Biochemist: The target is a putative DsbA family dithiol-disulfide isomerase from Actinomycetota.

Target sequence: MKIEIWSDIACPWCYIGLSRFQQALDGFEHRDQVTVQLRSFQLDPTLPESYEGSEAEYLASSKGLDLGRASAMISQVAAVGAADGLPFDFDALSVANSRRAHRLLHLAQRQDPSGATTWALKKALFTAHFAEGRSIWDESVLRDLAASVGLTELGDLDSDQVDAEVEADIVQAGRLGIHAVPTFVFADKYGVSGAQPVEAFAEAIEQVWHELNPTPLITLATGSDNPSCGIDGC

Starting nanobody, numbered sequentially along the chain: QVQLVETGGGLVQPGGSLRLSCTASGFILYMLEVTWYRQAPGKQRELVAVISFFGGETNYTDSVRGRFTISRDNTKNMVYLQMNSLKPEDTAVYYCNVGDSDSWGQGTQVTVSS

In silico complex, binder last:
């Protein structure tokens, strides 16, 4: 069963949602027959390499909110993350364009087609961004994170060929009508939007799996096939 | 397992209108590509209309083009088939399907008779 996930490293609900999805998938009996593909998406492709402000200031400016409302939104997502055991440090958070981090994920996928390293790198990127105040644009940060998951010899992070792969994922999101992240696409048939509860992800995985892999109905015609039971009252 | 539910069928006179609805069970799962099919008695199931992905691109079989409109409301996880100028030839059981699945709902009966 194929599951594609459009997400952005800059998205706090992607950080929460992918953690919850992983917990649901880890509890799934047939997880070894599930393929997960991470797809690139950018909430704000117009961000500079580094934004001169806090996350709250950025959200207030970009969404047309007052700073008090933006700060309340940040506090709410941090409280949800804390309940899930996911740390947030929005005071330390460095707001940056996510494009280079997405290119790094595509380089990881090229080096390890299984996707296991790509997934580990995505988690490291989320932690670096949300919990450790590290810049997801900074090349030395990105190379350190890649090394931490066993990736070396990555080449040019600004390669046009790799960037075209990022763009292709974003174009595909547009064709699918994906305008919010995280978005989970199951078997090219069904979508799930947002950071759902673990139990809801688990139910979605089970429901689509059983559609794709129906249990053979064993007709117990043996109740009618026992050799002598054509006799009345048997 | 995901189950599709079709509703809105009934008996109408020629020239009448009906609106069919399609939804999926498992309420957090929303349908990507949805196709309406119909099956008249003794005939094979035939494609009627398609609505692709969230963008809402549509296509129709020639016999219904200009009379039927497929649409969707993603906030309700609903796909609709508005059927106008109904003809006796439109009499069939109507089914919705996701991604050309072999799994089918019970369908909804549409009967157009004078």
């Amino acid at each position: 069963m194929k599951i594609e996930i459009w997400s952005d490293i800059a998205c706090p609900w992607c950080y929460i949602g992918l953690s919850r999805f992983q917990q649901a998938l880890d509890g799934f009996e047939h997880r070894d027959q599930v393929t997960v593909q991470l797809r690139s998406f950018q909430l704000d492709p117009t961000l500079p390499e580094s934004y001169e402000g806090s996350e709250a200031e950025y959200l207030a400016s970009s969404k047309g909110l007052d700073l008090g409302r933006a700060s309340a939104m940040i506090s709410q997502v941090a409280a949800v993350g804390a309940a899930d055991g996911l740390p947030f440090d929005f005071d330390a958070l460095s707001v940056a364009n996510s494009r280079r981090a997405h290119r790094l994920l595509h380089l990881a996928q090229r080096q390890d087609p299984s996707g296991a390293t790509t997934w580990a790198l995505k988690k490291a990127l989320f932690t670096a961004h949300f919990a450790e105040g590290r810049s997801i644009w900074d090349e030395s940060v990105l190379r350190d994170l890649a090394a931490s998951v066993g990736l070396t010899e990555l080449g040019d992070l600004d390669s046009d060929q790799v960037d075209a792969e990022v763009e292709a994922d974003i174009v595909q999101a547009g064709r699918l009508g994906i305008h919010a992240v995280p978005t989970f696409v199951f078997a090219d048939k069904y979508g799930v939007s947002g950071a759902q509860p673990v139990e809801a992800f688990a139910e979605a995985i089970e429901q689509v799996w059983h559609e794709l892999n129906p249990t053979p109905l064993i007709t117990l015609a043996t109740g009618s096939d026992n050799p002598s039971c054509g006799i009345d009252g048997c | 397992q995901v189950q599709l539910v079709e509703t809105g069928g009934g008996l109408v006179q020629p020239g009448g209108s009906l609106r069919l609805s399609c939804t999926a069970s498992g309420f957090i799962l929303y349908m990507l590509e949805v196709t309406w099919y119909r099956q008249a008695p003794g005939k094979q199931r035939e494609l009627v209309a398609v609505i692709s992905f969230f963008g809402g691109e549509t296509n129709y079989t020639d016999s219904v083009r200009g009379r039927f409109t497929i649409s969707r409301d993603n906030t309700k996880n609903m796909v609709y088939l508005q059927m106008n100028s109904l003809k006796p030839e439109d009499t069939a059981v109507y089914y919705c399907n996701v991604g050309d699945s072999d799994s089918w709902g019970q369908g909804t009966q549409v009967t157009v008779s004078s």

Every structure and every effect on binding discussed here is computed, with none measured.

What does the first step, S101P, do?

Structural biologist: Ser101, in the binder's CDR3, only grazes target Lys189 and Glu211. With proline there, the modelled interaction gets weaker, and no reliable pose emerges. Proline restricts the backbone and may distort the loop, though there are no dependable contacts to check that against. Serine stays.

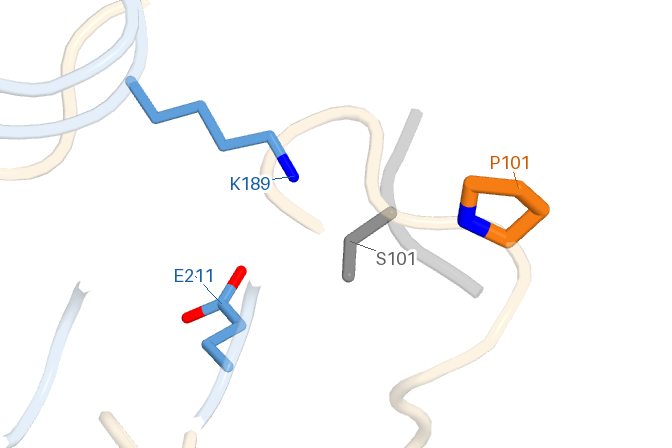
S101P is overlaid on the earlier pose near target Lys189 and Glu211, with the old side chain gray, the new one orange and target residues blue. Dashes in these pictures mark polar contacts in a single prediction; only those that persist from model to model count as bonds in the text.

Biochemist: What about L29I/Y30N, in CDR1?

Structural biologist: Binder Leu29 rests against target Tyr190, Ala204 and Val208. Binder Tyr30 lies along target Gly191, Val192 and Ser193, with a hydrogen bond between its backbone and that of Gly191. Together the changes are expected to reduce affinity, and the nanobody can no longer be placed with confidence. Either could disturb the fit along this target strand, and this step cannot separate them. Neither is kept.

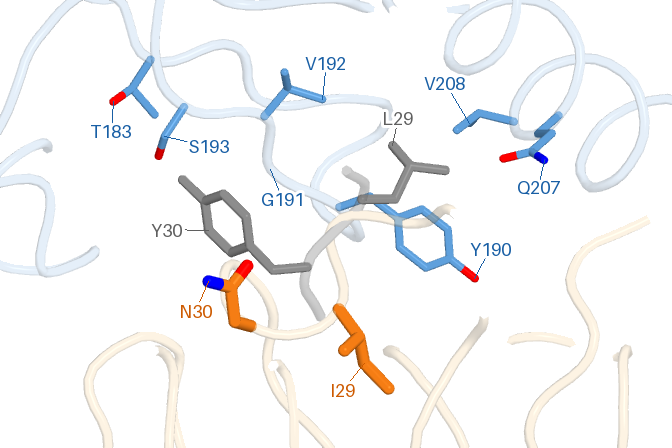
L29I/Y30N is overlaid on the earlier pose, with target residues including Tyr190, Gly191, Val192 and Val208.

Biochemist: How does F53S fare?

Structural biologist: Phe53, in CDR2, touches target Leu176 at the end of a helix. The modelled interaction gets stronger with serine. It still touches Leu176 and adds a hydrogen bond to that residue's backbone. Binder Phe54 now reaches target Gly174 and Arg175, while binder Tyr30 loses target Ser193. A small side chain probably lets the loop settle against the helix end. F53S enters the working design.

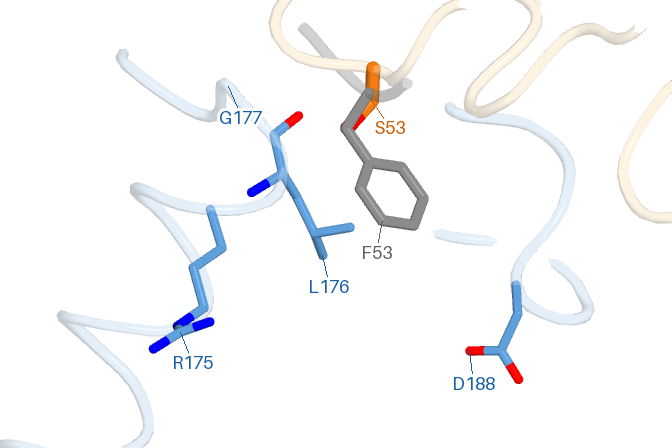
F53S is shown with target Arg175, Leu176, Gly177 and Asp188.

Biochemist: And Y30I/M31P on top of that?

Structural biologist: Binder Tyr30 still has its backbone bond to target Gly191 and lies against Gly191 and Val192. Its CDR1 neighbor Met31 only brushes target Lys189 and Tyr190. This pair is expected to enhance affinity greatly. Ile30 retains just the backbone bond, and Pro31 sits against Tyr190. Elsewhere, target Gln207 gains contact with binder Leu29 and loses binder Val2, while binder Phe54 trades target Gly174 and Arg175 for Ile178 and Gly191. Isoleucine favors an extended backbone and proline limits flexibility, so they may shape the loop to match the target strand. Neither can take the credit alone, and both carry forward.

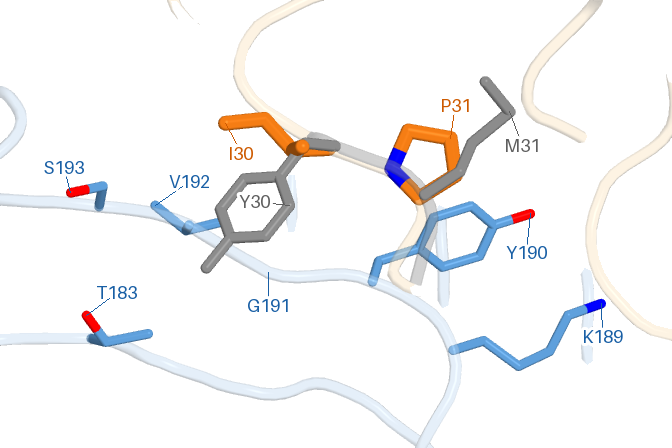
Y30I/M31P is shown with target residues including Lys189, Tyr190, Gly191 and Val192.

Biochemist: What happens with G26D?

Structural biologist: Gly26, in CDR1, has no lasting contact with the target. Predicted affinity stays about the same. Aspartate finds no steady partner either, and binder Phe54 loses its contact with target Gly177. The new charge probably sits in solvent, where it matters little. The working design keeps glycine.

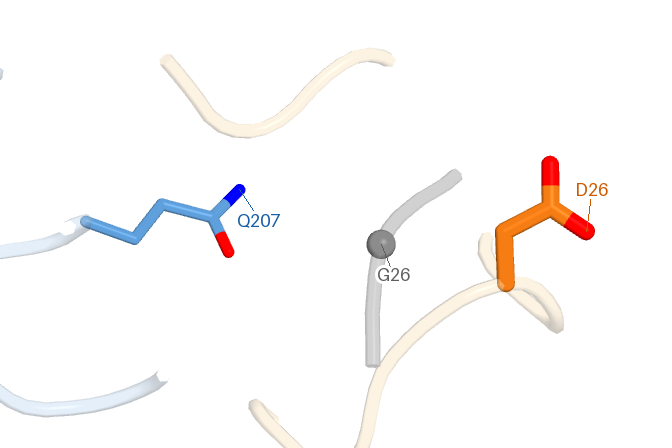
G26D is shown with target Gln207.

Biochemist: Back at position 30, what does I30R do?

Structural biologist: Binder Ile30 meets the target only through its backbone bond to Gly191. Arginine makes the modelled interaction weaker. That bond survives, so the contacts don't explain the loss. One possibility is that a long, flexible, charged side chain supports the extended backbone less well than a beta-branched one. Isoleucine remains.

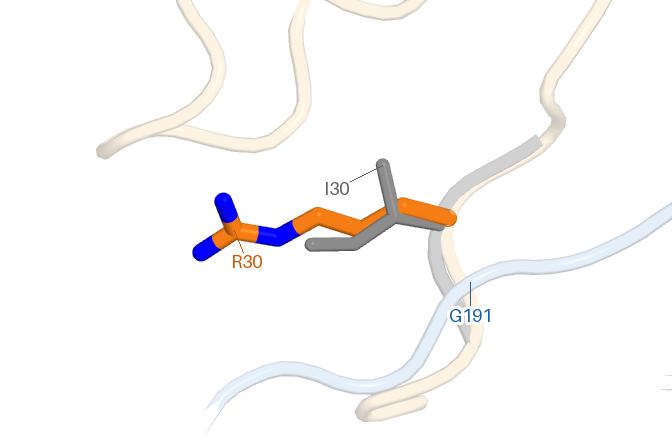
I30R is shown with target Gly191.

Biochemist: How about I28W?

Structural biologist: Ile28, in CDR1, nestles among target Val192, Gln196, Ala200 and Ala204, where a strand runs beside a helix. The modelled interaction is essentially unchanged. Tryptophan touches Gln196 and Ala200 but gives up Val192 and Ala204. Its broad ring may compensate for a shallower fit, but the change is not adopted.

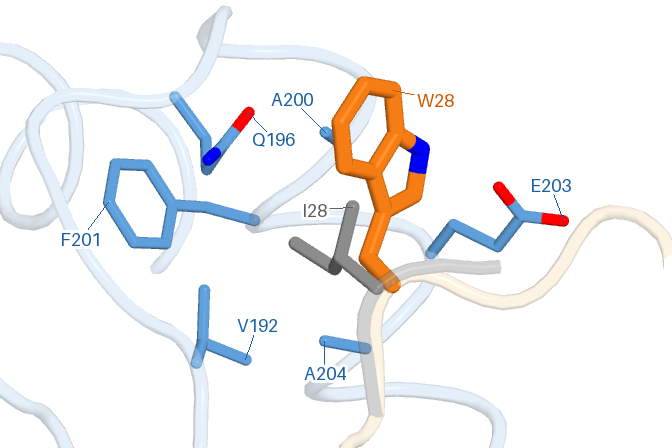
I28W is shown with target residues including Val192, Gln196, Ala200 and Ala204.

Biochemist: And next door, L29F?

Structural biologist: Binder Leu29 now spans Tyr190 on the target strand and Ala204, Gln207 and Val208 on the helix. Phenylalanine is expected to reduce affinity sharply. It keeps all those partners and adds target Val192, but binder Ile28 loses Ala204. The rigid ring is probably too bulky for this largely hydrophobic groove and shifts its neighbor, so touching more residues need not mean fitting better. Leucine stays.

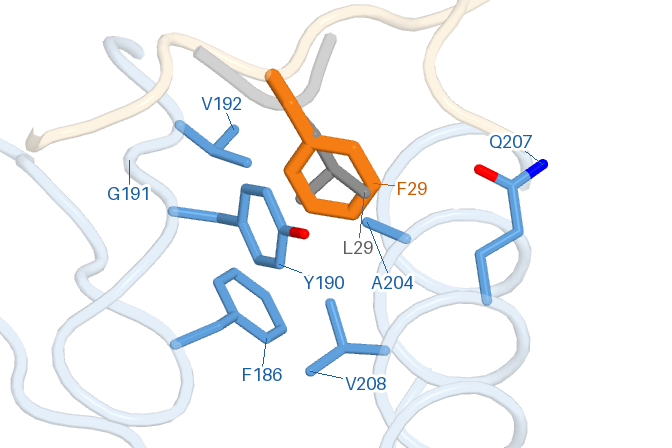
L29F is shown with target residues including Tyr190, Val192, Ala204, Gln207 and Val208.

Biochemist: What does L29I do by itself?

Structural biologist: Leucine starts from the same place, between target Tyr190, Ala204, Gln207 and Val208. Here the modelled interaction gets weaker. Isoleucine holds the other contacts but no longer reaches Val208. It is the same size as leucine and branches closer to the backbone, which suggests that the groove selects for shape as well as volume. The change is dropped.

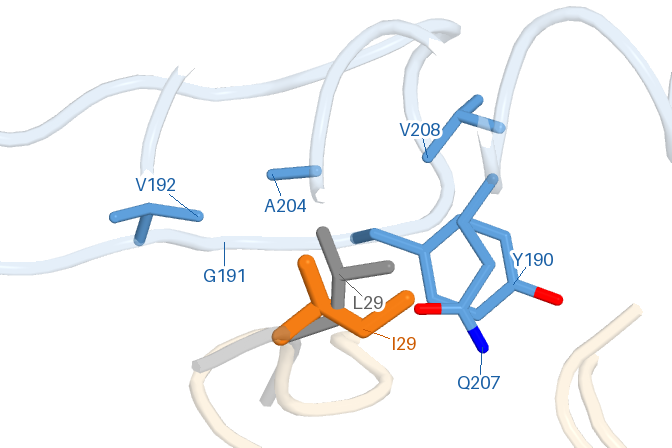
L29I is shown with target residues including Tyr190, Ala204, Gln207 and Val208.

Biochemist: What comes of I30S?

Structural biologist: Again, binder Ile30 has only its backbone bond to target Gly191. The modelled interaction gets much weaker with serine, and the prediction yields no trustworthy pose. Serine is small, polar and less inclined to form a strand. Taken with arginine, this suggests that the side chain here helps hold the loop in shape even without touching the target. The working design retains Ile30.

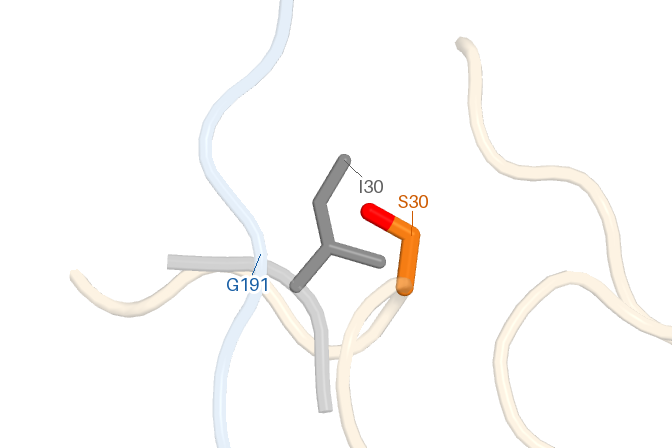
I30S is overlaid on the earlier pose beside target Gly191.

Biochemist: Over in CDR3, what about G99R?

Structural biologist: Binder Gly99 makes no consistent contact with the target. Replacing it is expected to enhance affinity. Arg99 donates a hydrogen bond to the backbone of target Asp188, and its own backbone bonds to target Lys189. The long side chain appears to reach the turn before the target strand, giving CDR3 a polar anchor. The negative charge of Asp188 may help too, although no salt bridge is predicted. G99R joins the working design.

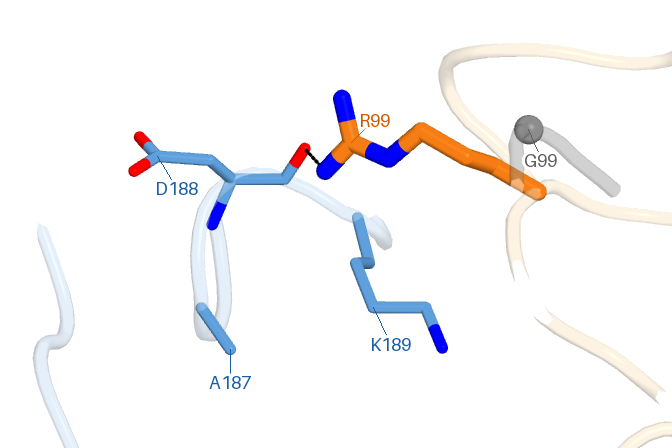
G99R is shown with target Ala187, Asp188 and Lys189.

Biochemist: With that arginine in place, how does S101D turn out?

Structural biologist: By this step, binder Ser101 has no steady partner on the target. Aspartate leaves the modelled interaction weaker, and it makes no steady contact either. Binder Leu32 shifts from target Leu176 to Asp188 and Tyr190, and binder Phe54 picks up target Thr183. These indirect shifts give no clear reason for the loss. Serine is retained.

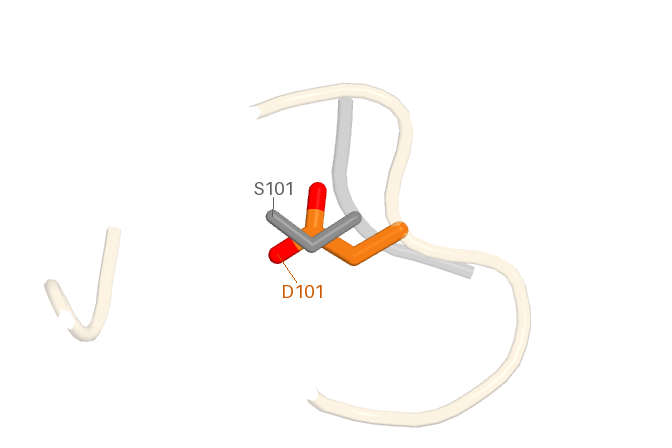
S101D is shown with no target residue near enough to be drawn.

Biochemist: What does F54L do in CDR2?

Structural biologist: Binder Phe54 forms a backbone-to-backbone hydrogen bond with target Leu176 and lies against Leu176, Gly177, Ile178, Val185 and Gly191. Expected affinity holds about level. Leucine keeps the hydrogen bond but otherwise touches only Gly177, while binder Leu32 again exchanges target Leu176 for Asp188 and Tyr190. The backbone bond may matter more than the ring's wide coverage, or the shift of Leu32 may compensate. Phenylalanine stays.

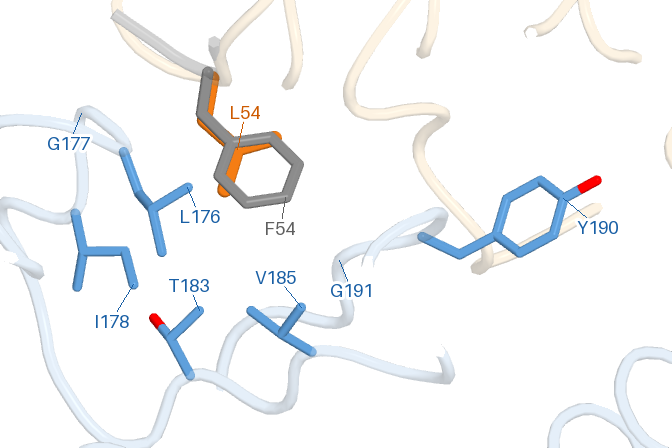
F54L is shown with target residues including Leu176, Gly177, Ile178, Val185 and Gly191.

Biochemist: And S53M?

Structural biologist: Binder Ser53 rests against target Leu176, though its earlier hydrogen bond is no longer evident. Methionine is expected to reduce affinity by a large margin. It contacts target Gly191 instead of Leu176. Binder Phe54 loses target Val185 and Gly191, and binder Pro31 loses target Tyr190. New contacts form from binder Phe27 to target Ala200 and from binder Leu32 to target Val185. The longer side chain probably intrudes on the space Phe54 uses and unsettles both loops, consistent with serine also being preferred over phenylalanine here. The change is discarded.

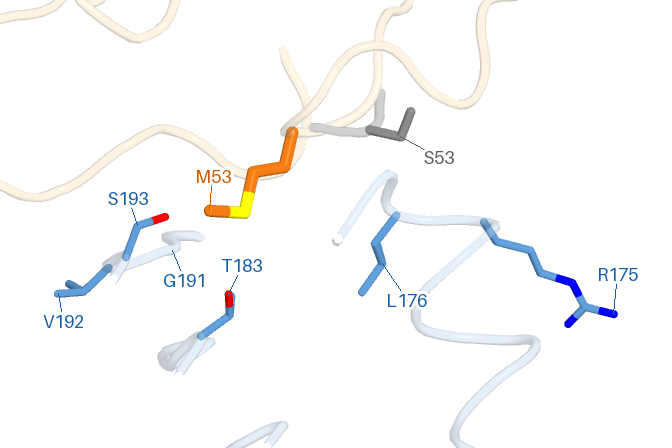
S53M is shown with target residues including Leu176, Thr183, Gly191 and Val192.

Biochemist: Which design comes out best overall?

Structural biologist: The one carrying Y30I/M31P/F53S/G99R. Its modelled interaction is much stronger than that of the starting nanobody, and its interface is predicted with confidence.

Final sequence: QVQLVETGGGLVQPGGSLRLSCTASGFILIPLEVTWYRQAPGKQRELVAVISSFGGETNYTDSVRGRFTISRDNTKNMVYLQMNSLKPEDTAVYYCNVRDSDSWGQGTQVTVSS

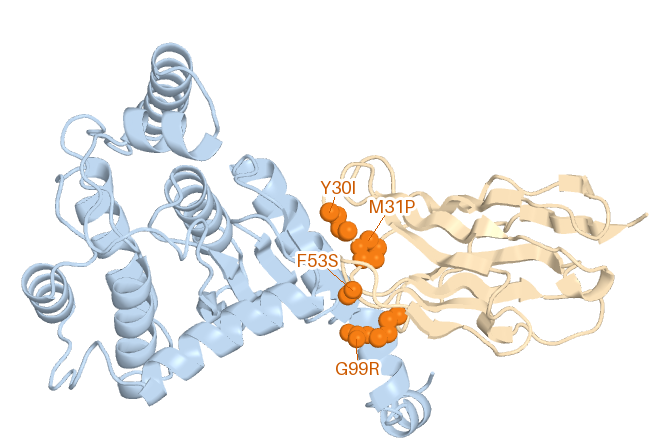
The final complex is shown with the target pale blue, the binder pale orange and the side chains of Y30I/M31P/F53S/G99R as orange spheres.

Biochemist: So what does this target want from a binder?

Structural biologist: The predictions favor a CDR1 that pairs with the target's strand, with backbone bonds from binder Ile30 to target Gly191 and from binder Leu32 to target Lys189. Isoleucine at 30 with proline at 31 is the preferred combination, probably because it shapes that loop. Beside it, binder Leu29 fits between target Tyr190 and the helix bearing Ala204 and Val208, while position 28 accepts either isoleucine or tryptophan.

In CDR2, they favor a small residue at 53 against target Leu176, followed by phenylalanine or leucine at 54 with its backbone bonded to that same target residue. In CDR3, they favor arginine at 99, bonding to target Asp188 and Lys189.

For predicted affinity, the things to avoid in the binder are phenylalanine or isoleucine at 29, serine or arginine at 30, bulky side chains at 53, and proline or aspartate at 101.